# Antibody variants against a DUF1540 domain-containing protein

Target, a DUF1540 domain-containing protein: MPRLKCGVDTCTYWHEQYCVRDGILVKGETALSEAETKCSSYRFGDRKATDRSYKFEIGKIGDPKFLDVNCEAVYCVYNKRRICHAEDIKIDGSRARRSSETFCSSFDLKKSSV

Starting antibody Fv (heavy chain H:, light chain L:, each numbered sequentially; target residues take no prefix): VH: QVQLVQSGAEVKKPGSSVKVSCKASGGTSRSKSIHWVRQAPGQGLEWMGEIYPSMDDADYNQRFKGRVTITADESTSTAYMELSSLRSEDTAVYYCARSEILPDMGLRFIWGQGTLVTVSS VL: DIVMTQTPLSLSVTPGQPASISCRSSQSLDEADGYTQVHWYLQKPGQSPQLLIYEVSNRASGVPDRFSGSGSGTDFTLKISRVEAEDVGVYYCMQSLLTPWTFGQGTKLEIK

The predicted pose of the binder on its target:
Amino acid sequence: MPRLKCGVDTCTYWHEQYCVRDGILVKGETALSEAETKCSSYRFGDRKATDRSYKFEIGKIGDPKFLDVNCEAVYCVYNKRRICHAEDIKIDGSRARRSSETFCSSFDLKKSSV
Amino acid sequence: QVQLVQSGAEVKKPGSSVKVSCKASGGTSRSKSIHWVRQAPGQGLEWMGEIYPSMDDADYNQRFKGRVTITADESTSTAYMELSSLRSEDTAVYYCARSEILPDMGLRFIWGQGTLVTVSS
Amino acid sequence: DIVMTQTPLSLSVTPGQPASISCRSSQSLDEADGYTQVHWYLQKPGQSPQLLIYEVSNRASGVPDRFSGSGSGTDFTLKISRVEAEDVGVYYCMQSLLTPWTFGQGTKLEIK
Repeated sequence: MPRLKCGVDTCTYWHEQYCVRDGILVKGETALSEAETKCSSYRFGDRKATDRSYKFEIGKIGDPKFLDVNCEAVYCVYNKRRICHAEDIKIDGSRARRSSETFCSSFDLKKSSV
Repeated sequence: QVQLVQSGAEVKKPGSSVKVSCKASGGTSRSKSIHWVRQAPGQGLEWMGEIYPSMDDADYNQRFKGRVTITADESTSTAYMELSSLRSEDTAVYYCARSEILPDMGLRFIWGQGTLVTVSS
Repeated sequence: DIVMTQTPLSLSVTPGQPASISCRSSQSLDEADGYTQVHWYLQKPGQSPQLLIYEVSNRASGVPDRFSGSGSGTDFTLKISRVEAEDVGVYYCMQSLLTPWTFGQGTKLEIK
């Protein structure tokens, strides 16, 4: 499980740089750069919806920094069987208003894909 | 351990819709995807799409362009595939499937029993 | 879409003899980390597909060691060292690197 830091503070599930979802999906199946990725689990909203995040914290004993990251960006070095195996990743796109304005800034292109 | 149980066979008229269910029993881990694959009589296998139920996020084979809707209800551990504007060519067995990564890094695919959908006038 | 092309489409084999099935992809499926997403299924008559080989060469649980897989790039092979009567059915290769998942056309194996 990667340690995820999220800079997308317009997301309903953003809480103090963490994501309060049980897991996320990163899209960009043909991505060769971070700009071609996106967090498909993004949902625009002010922080009022994060009141729902408390039930996830209660149901999840442990460090909220870690979550499952499913990833379609198969050309990323951390992608294995469409799961992210990085120790740390960052999702960026501050002030995003839709998922296409978010991206995985930790994306790193596999050598064999070139 | 984990089983996928699908709804029963259906007979439909051209132009109608069908909705096939796929219930997982024995629990599923979070962020797992459910896939839909069909097989026309005497034909090969054709992937239709997938859903990540915990994220309510589905992807579709473009060949079915707007006719397929895949949804899930996490509270009942059930995924659904709905195919609209049915044609006789849509007569097939429809399967749901899920992949699992085992503790030894082995891969397991779990398939439902299949649902025969017959489209005839 | 990635096209998976199987040859032959039909095999008739005497029990105890070897069999070999080829699968060719329309583009390279290699991954640097060794998890090449090419799999082999057997569909026995009236049954759902059953996984035989995953990620090119790994036998699924309960699959006899007479089944083996190999390949890289665009060329992949399933081998059965000694065919038995229970091996009858249709064999499919499949790639799950890119959506849509795509299957080969199938290879029907029969006993002579």

All structures and changes in binding described here came from computational prediction, not from experiment.

## The heavy-chain loops

Trial 1 changed H:methionine 105 to arginine in CDR-H3, where the methionine had a backbone hydrogen bond to target Arg81. Predicted affinity stayed about the same, and the starting design remained the parent sequence. The arginine only grazed Arg81, which suggests that the methionine had contributed little.

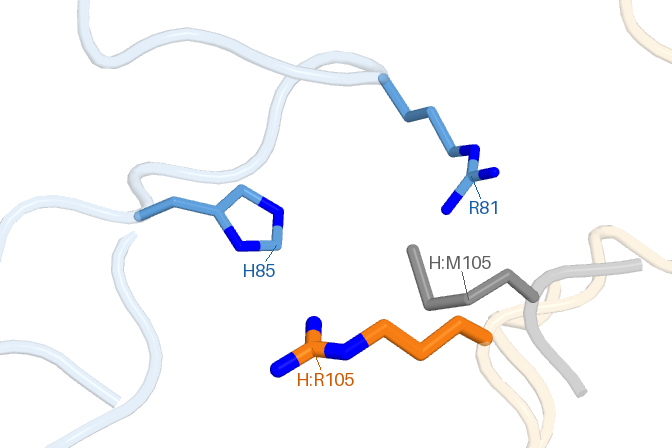
H:methionine 105 to arginine, with the old side chain in gray, the new one in orange and target Arg81 and His85 in blue. Throughout, dashed lines are the polar contacts of just the one model drawn; the description keeps to bonds found in a majority of the models.

Trial 2 changed H:serine 54 to glycine in CDR-H2, at a position in marginal contact with target Arg21. The mutation was expected to leave affinity essentially unchanged and was not kept. Glycine was just as peripheral, so the serine hydroxyl probably did little at the interface.

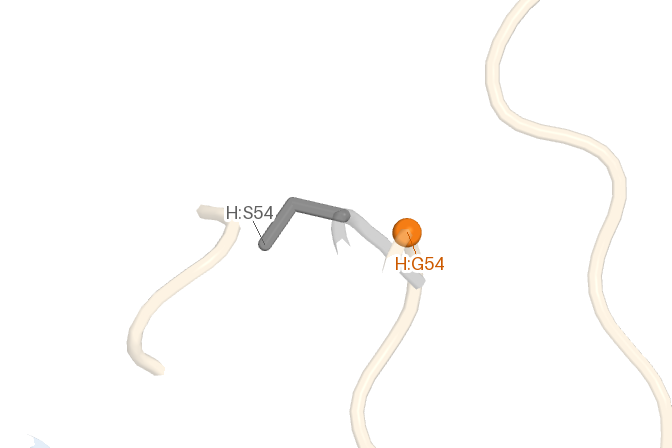
H:serine 54 to glycine, with no target residue close enough to be drawn.

Trial 3 combined H:methionine 55 to tyrosine in CDR-H2 with L:alanine 32 to glycine in CDR-L1. The methionine lay along the target strand at Gly23, Ile24 and Leu25, while the alanine brushed Ser112. Predicted affinity rose, and both mutations entered the parent sequence.

H:Tyr55 kept the strand contacts and also reached Asn70 on another strand, resting against it and forming a hydrogen bond. L:Gly32 scarcely met Lys111, but its neighbor L:Asp33 gained contact with Lys110. A broad ring with a polar tip plausibly suits this partly polar strand surface, although neither mutation was tested alone.

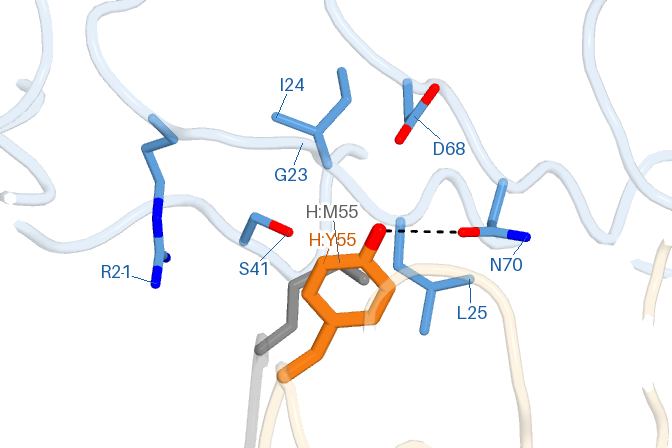
H:methionine 55 to tyrosine, among target Arg21, Gly23, Ile24, Leu25, Ser41, Asp68 and Asn70.

## The light chain around Glu29, Val74 and Tyr75

Trial 4 changed L:leucine 98 to tyrosine in CDR-L3, where the leucine rested against target loop residue Glu29. Predicted affinity fell sharply, and the leucine stayed. The tyrosine could not be placed reliably, so its contacts offer no explanation. The ring may be too bulky for the site, but that is conjecture.

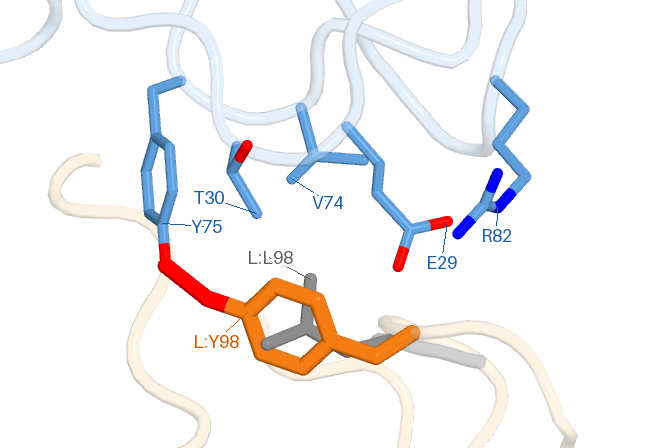
L:leucine 98 to tyrosine, near target Glu29, Thr30, Val74, Tyr75 and Arg82.

Trial 5 changed L:glutamate 31 to leucine in CDR-L1, replacing a side chain that formed a salt bridge with target Lys110. This was expected to enhance affinity and was carried forward. The leucine settled against Val74, Tyr75 and Lys110. Covering the hydrophobic valine and tyrosine was probably worth more than the ion pair, since charged groups pay a price for shedding water on binding.

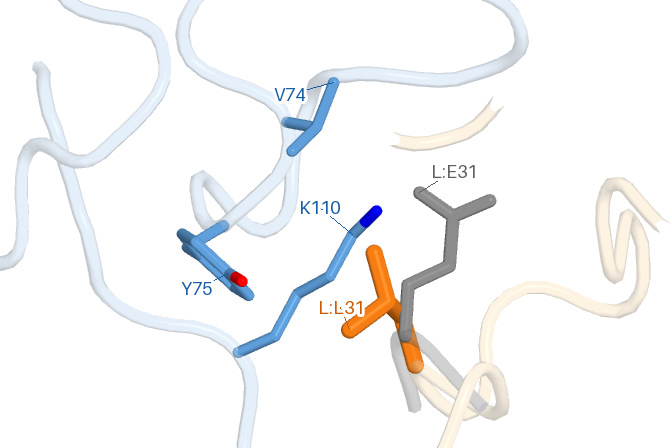
L:glutamate 31 to leucine, beside target Val74, Tyr75 and Lys110.

## The target strands and the charged loops around them

Trial 6 paired H:arginine 30 to serine in CDR-H1 with H:aspartate 57 to serine in CDR-H2. The arginine lay against target Asp22 in a salt bridge. The aspartate touched Leu25, formed a salt bridge with Lys27 and hydrogen-bonded to Ser40. Predicted affinity hardly moved, and neither mutation was adopted.

H:Ser30 had no consistent target contact, while H:Ser57 hydrogen-bonded to Lys27. Both salt bridges therefore seemed dispensable, perhaps because serine still offered Lys27 a polar partner, though opposing effects could have cancelled.

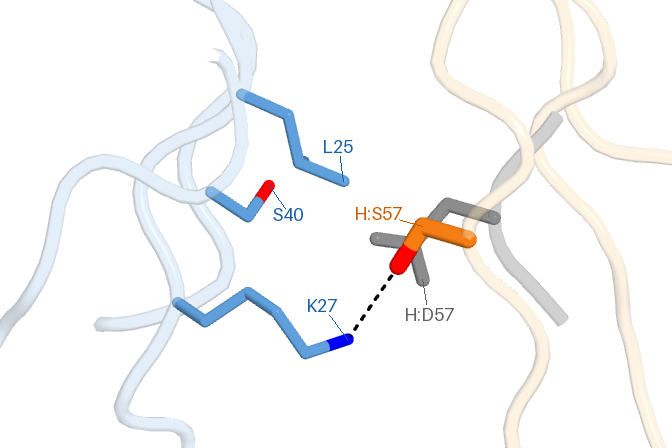
H:aspartate 57 to serine, with target Leu25, Lys27 and Ser40.

Trial 7 combined H:tyrosine 52 to phenylalanine in CDR-H2 with L:leucine 98 to glycine. The tyrosine sat against target Leu25 and Asn70, and the leucine against Glu29. The pair was expected to reduce affinity greatly, so the parent sequence stood.

H:Phe52 preserved the ring's contacts, whereas L:Gly98 only skimmed Glu29 and Arg82. Elsewhere, L:Glu55 gained close contact with Arg81. Losing the leucine's side chain is a plausible cause, given the sensitivity of that position in trial 4, but the missing tyrosine hydroxyl may also have mattered.

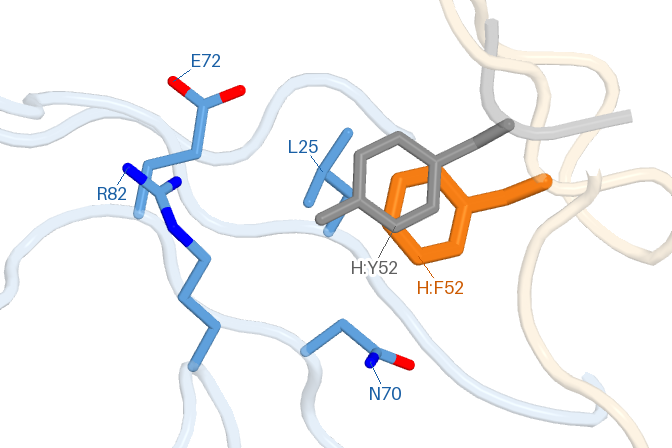
H:tyrosine 52 to phenylalanine, with target Leu25, Asn70, Glu72 and Arg82.

Trial 8 changed H:arginine 30 to threonine and, in CDR-L2, L:glutamate 55 to tyrosine. The old residues formed salt bridges with target Asp22 and Arg81, respectively. A large fall in predicted affinity followed, and both mutations were set aside.

H:Thr30 made no lasting contact, while L:Tyr55 and H:Met105 both leaned on Arg81. Because the arginine had been replaceable in trial 6, the likelier cause was the loss of a negative charge beside Arg81, although this pair did not isolate it.

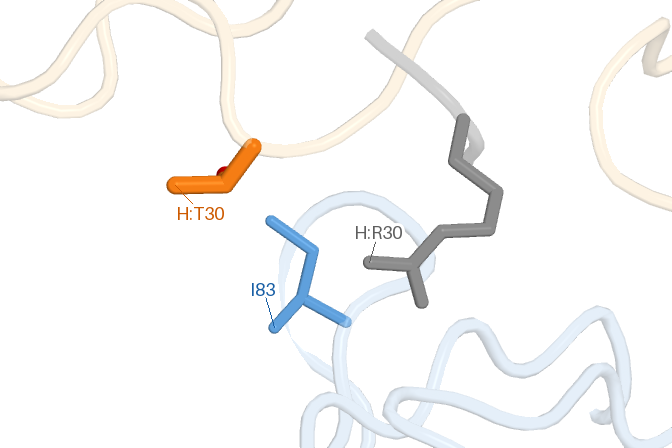
H:arginine 30 to threonine, with the old binder laid onto the new pose and target Ile83 drawn.

Trial 9 changed H:serine 31 to histidine in CDR-H1, where the serine had a backbone hydrogen bond to target Asn70. Predicted affinity rose, and the histidine joined the parent sequence. It retained that bond, added a hydrogen bond to Asp22 and fitted against both Asp22 and Asp68. The larger polar ring probably helped by reaching an acidic patch that serine was too short to engage.

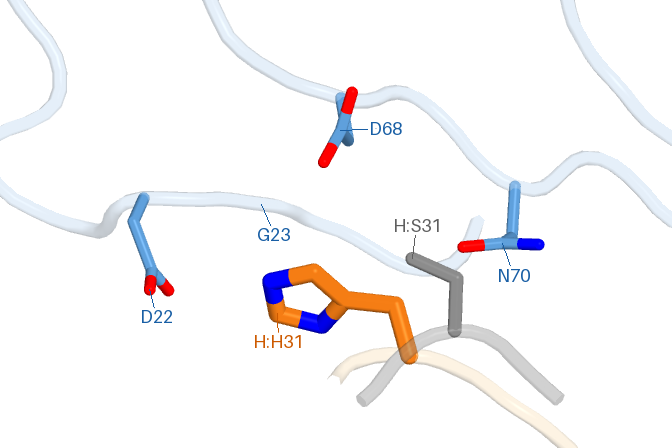
H:serine 31 to histidine, beside target Asp22, Gly23, Asp68 and Asn70.

Trial 10 paired H:arginine 30 to lysine with H:tyrosine 55 to threonine. The arginine had its salt bridge with target Asp22. The tyrosine covered Gly23, Ile24, Leu25 and Asn70, hydrogen-bonding to Asn70 and the Ile24 backbone. Together the mutations were expected to reduce affinity, and they were dropped.

H:Lys30 found no stable partner despite keeping the charge. H:Thr55 touched Ser41 and made a backbone hydrogen bond to Arg43, giving up the strand contacts. That loss is the likelier explanation and agrees with trial 3, though the lysine may have contributed.

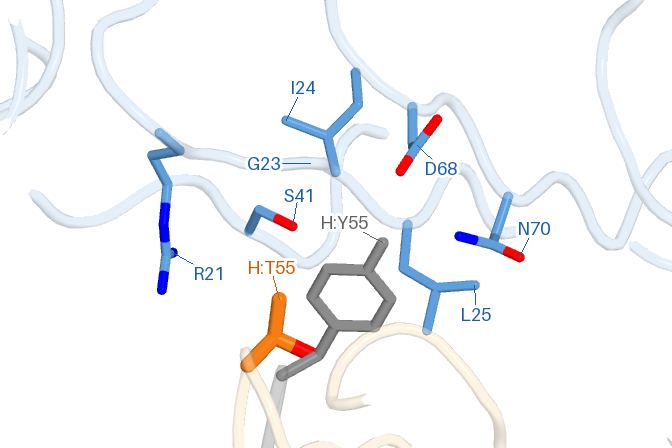
H:tyrosine 55 to threonine, among target Arg21, Gly23, Ile24, Leu25, Ser41, Asp68 and Asn70.

## CDR-H2 and CDR-L3 at Lys27 and Glu29

Trial 11 changed H:aspartate 57 to tyrosine. The aspartate contacted target Leu25, paired with the charge of Lys27 and hydrogen-bonded to Ser40, but also lay near the similarly charged Glu72. Predicted affinity fell, leaving the parent sequence unchanged.

The tyrosine lay against Leu25 and Lys27 and hydrogen-bonded to Glu72. Nearby, H:Asp59 lost both its salt bridge with Lys27 and its proximity to Glu72. Since serine had been tolerated at H:57, the ring probably did harm by disturbing the arrangement around Lys27, which now paired with neither aspartate.

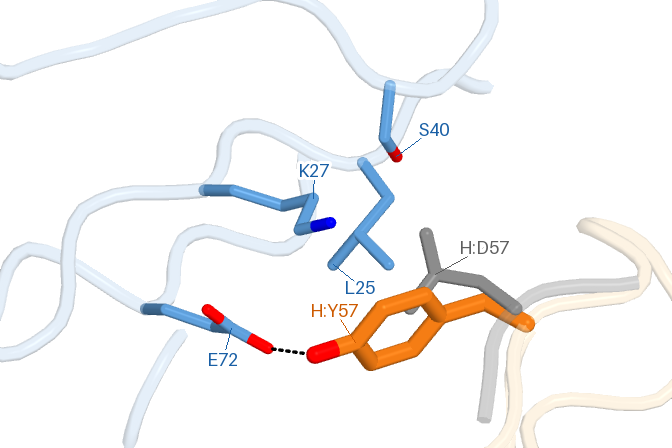
H:aspartate 57 to tyrosine, with target Leu25, Lys27, Ser40 and Glu72.

Trial 12 changed H:aspartate 59 to tryptophan in CDR-H2. This aspartate also formed a salt bridge with target Lys27 while sitting close to Glu72. The mutation was expected to reduce affinity and was not retained. Tryptophan pressed against Lys27 but could not balance its charge, suggesting that the salt bridge outweighed any repulsion from Glu72.

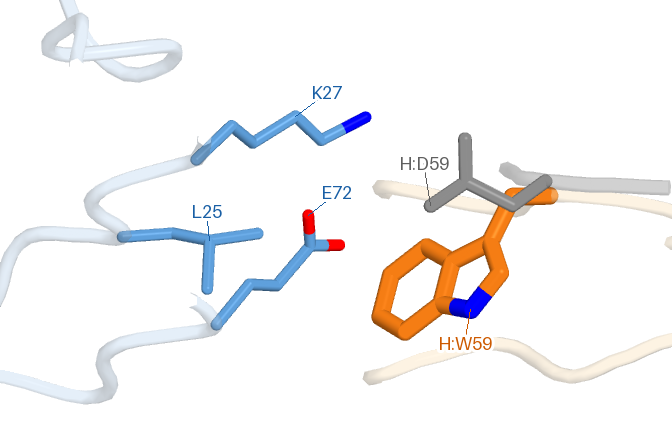
H:aspartate 59 to tryptophan, near target Leu25, Lys27 and Glu72.

Trial 13 changed L:threonine 99 to proline in CDR-L3. The threonine nestled against target Glu29, with both backbone and side-chain hydrogen bonds. Predicted affinity fell steeply, and the threonine was kept.

Proline still touched Glu29 but made neither bond. It lacks both a backbone NH and a hydroxyl, which probably explains the result, and its rigidity may also have distorted the loop. Farther away, H:His31 gained a hydrogen bond to Asn70 but lost its close fit against Asp22, and H:Ile101 met Ile83.

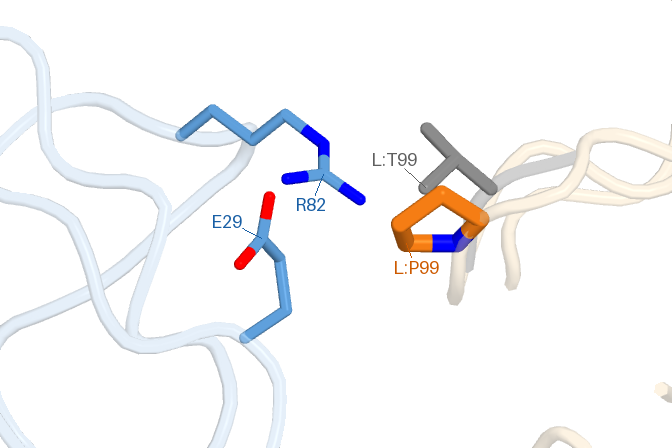
L:threonine 99 to proline, with target Glu29 and Arg82.

Trial 14 combined H:aspartate 59 to tyrosine with L:leucine 98 to lysine. The aspartate had paired with target Lys27 near Glu72, and the leucine had rested on Glu29. This variant was expected to reduce affinity substantially and did not replace the parent sequence.

H:Tyr59 had no consistent contact. L:Lys98 lay against Glu29 and Tyr75 and hydrogen-bonded to Tyr75, without forming a salt bridge to the glutamate. H:Ser54 gained a backbone hydrogen bond to Arg21, and H:Ile101 reached Ile83. These additions apparently could not make up for the aspartate and leucine. Both positions had been sensitive alone, so either mutation could have contributed.

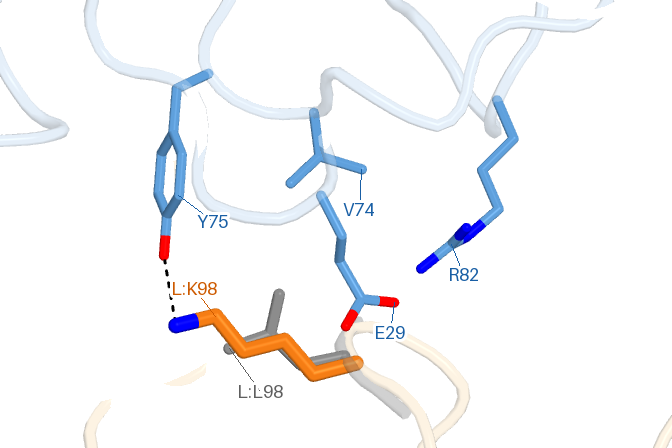
L:leucine 98 to lysine, near target Glu29, Val74, Tyr75 and Arg82.

## The whole interface

The best design overall was the parent sequence established in trial 9: VH: QVQLVQSGAEVKKPGSSVKVSCKASGGTSRHKSIHWVRQAPGQGLEWMGEIYPSYDDADYNQRFKGRVTITADESTSTAYMELSSLRSEDTAVYYCARSEILPDMGLRFIWGQGTLVTVSS VL: DIVMTQTPLSLSVTPGQPASISCRSSQSLDLGDGYTQVHWYLQKPGQSPQLLIYEVSNRASGVPDRFSGSGSGTDFTLKISRVEAEDVGVYYCMQSLLTPWTFGQGTKLEIK

It carried H:serine 31 to histidine, H:methionine 55 to tyrosine, L:glutamate 31 to leucine and L:alanine 32 to glycine. Its predicted affinity was far above that of the starting design, and its interface was modelled with confidence.

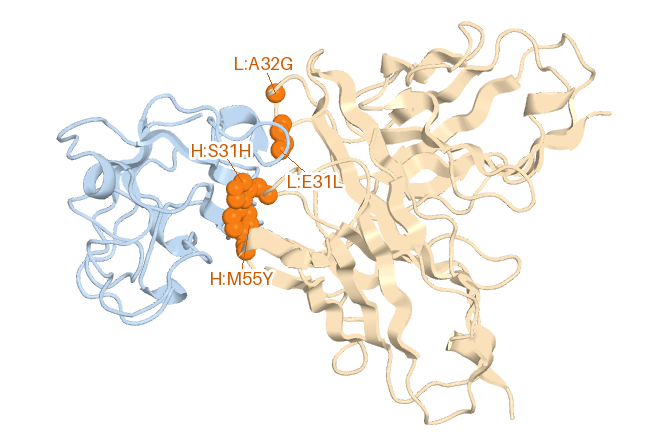
The whole final complex, with the target in pale blue, the binder in pale orange and the side chains that differ from the start as orange spheres.

On the target's strands, the predictions favor aromatic residues with polar tips, as in H:Tyr52 and H:Tyr55 over Leu25 and Asn70, although both positions were varied only alongside other mutations. Single mutations support histidine at H:31, facing Asp22 and Asp68, and hydrophobic leucine at L:31, over Val74 and Tyr75.

At the charged loops, they favor aspartate at H:59 for Lys27, a small polar or acidic residue at H:57, and probably glutamate at L:55 for Arg81. Glu29 appears best served by leucine at L:98 beside a hydrogen-bonding threonine at L:99. Positions H:30, H:54 and H:105 each seemed to tolerate a replacement. The predictions argue against bulky aromatics at H:57 or H:59, proline at L:99, replacing L:Leu98 and, less certainly, shortening H:Tyr55.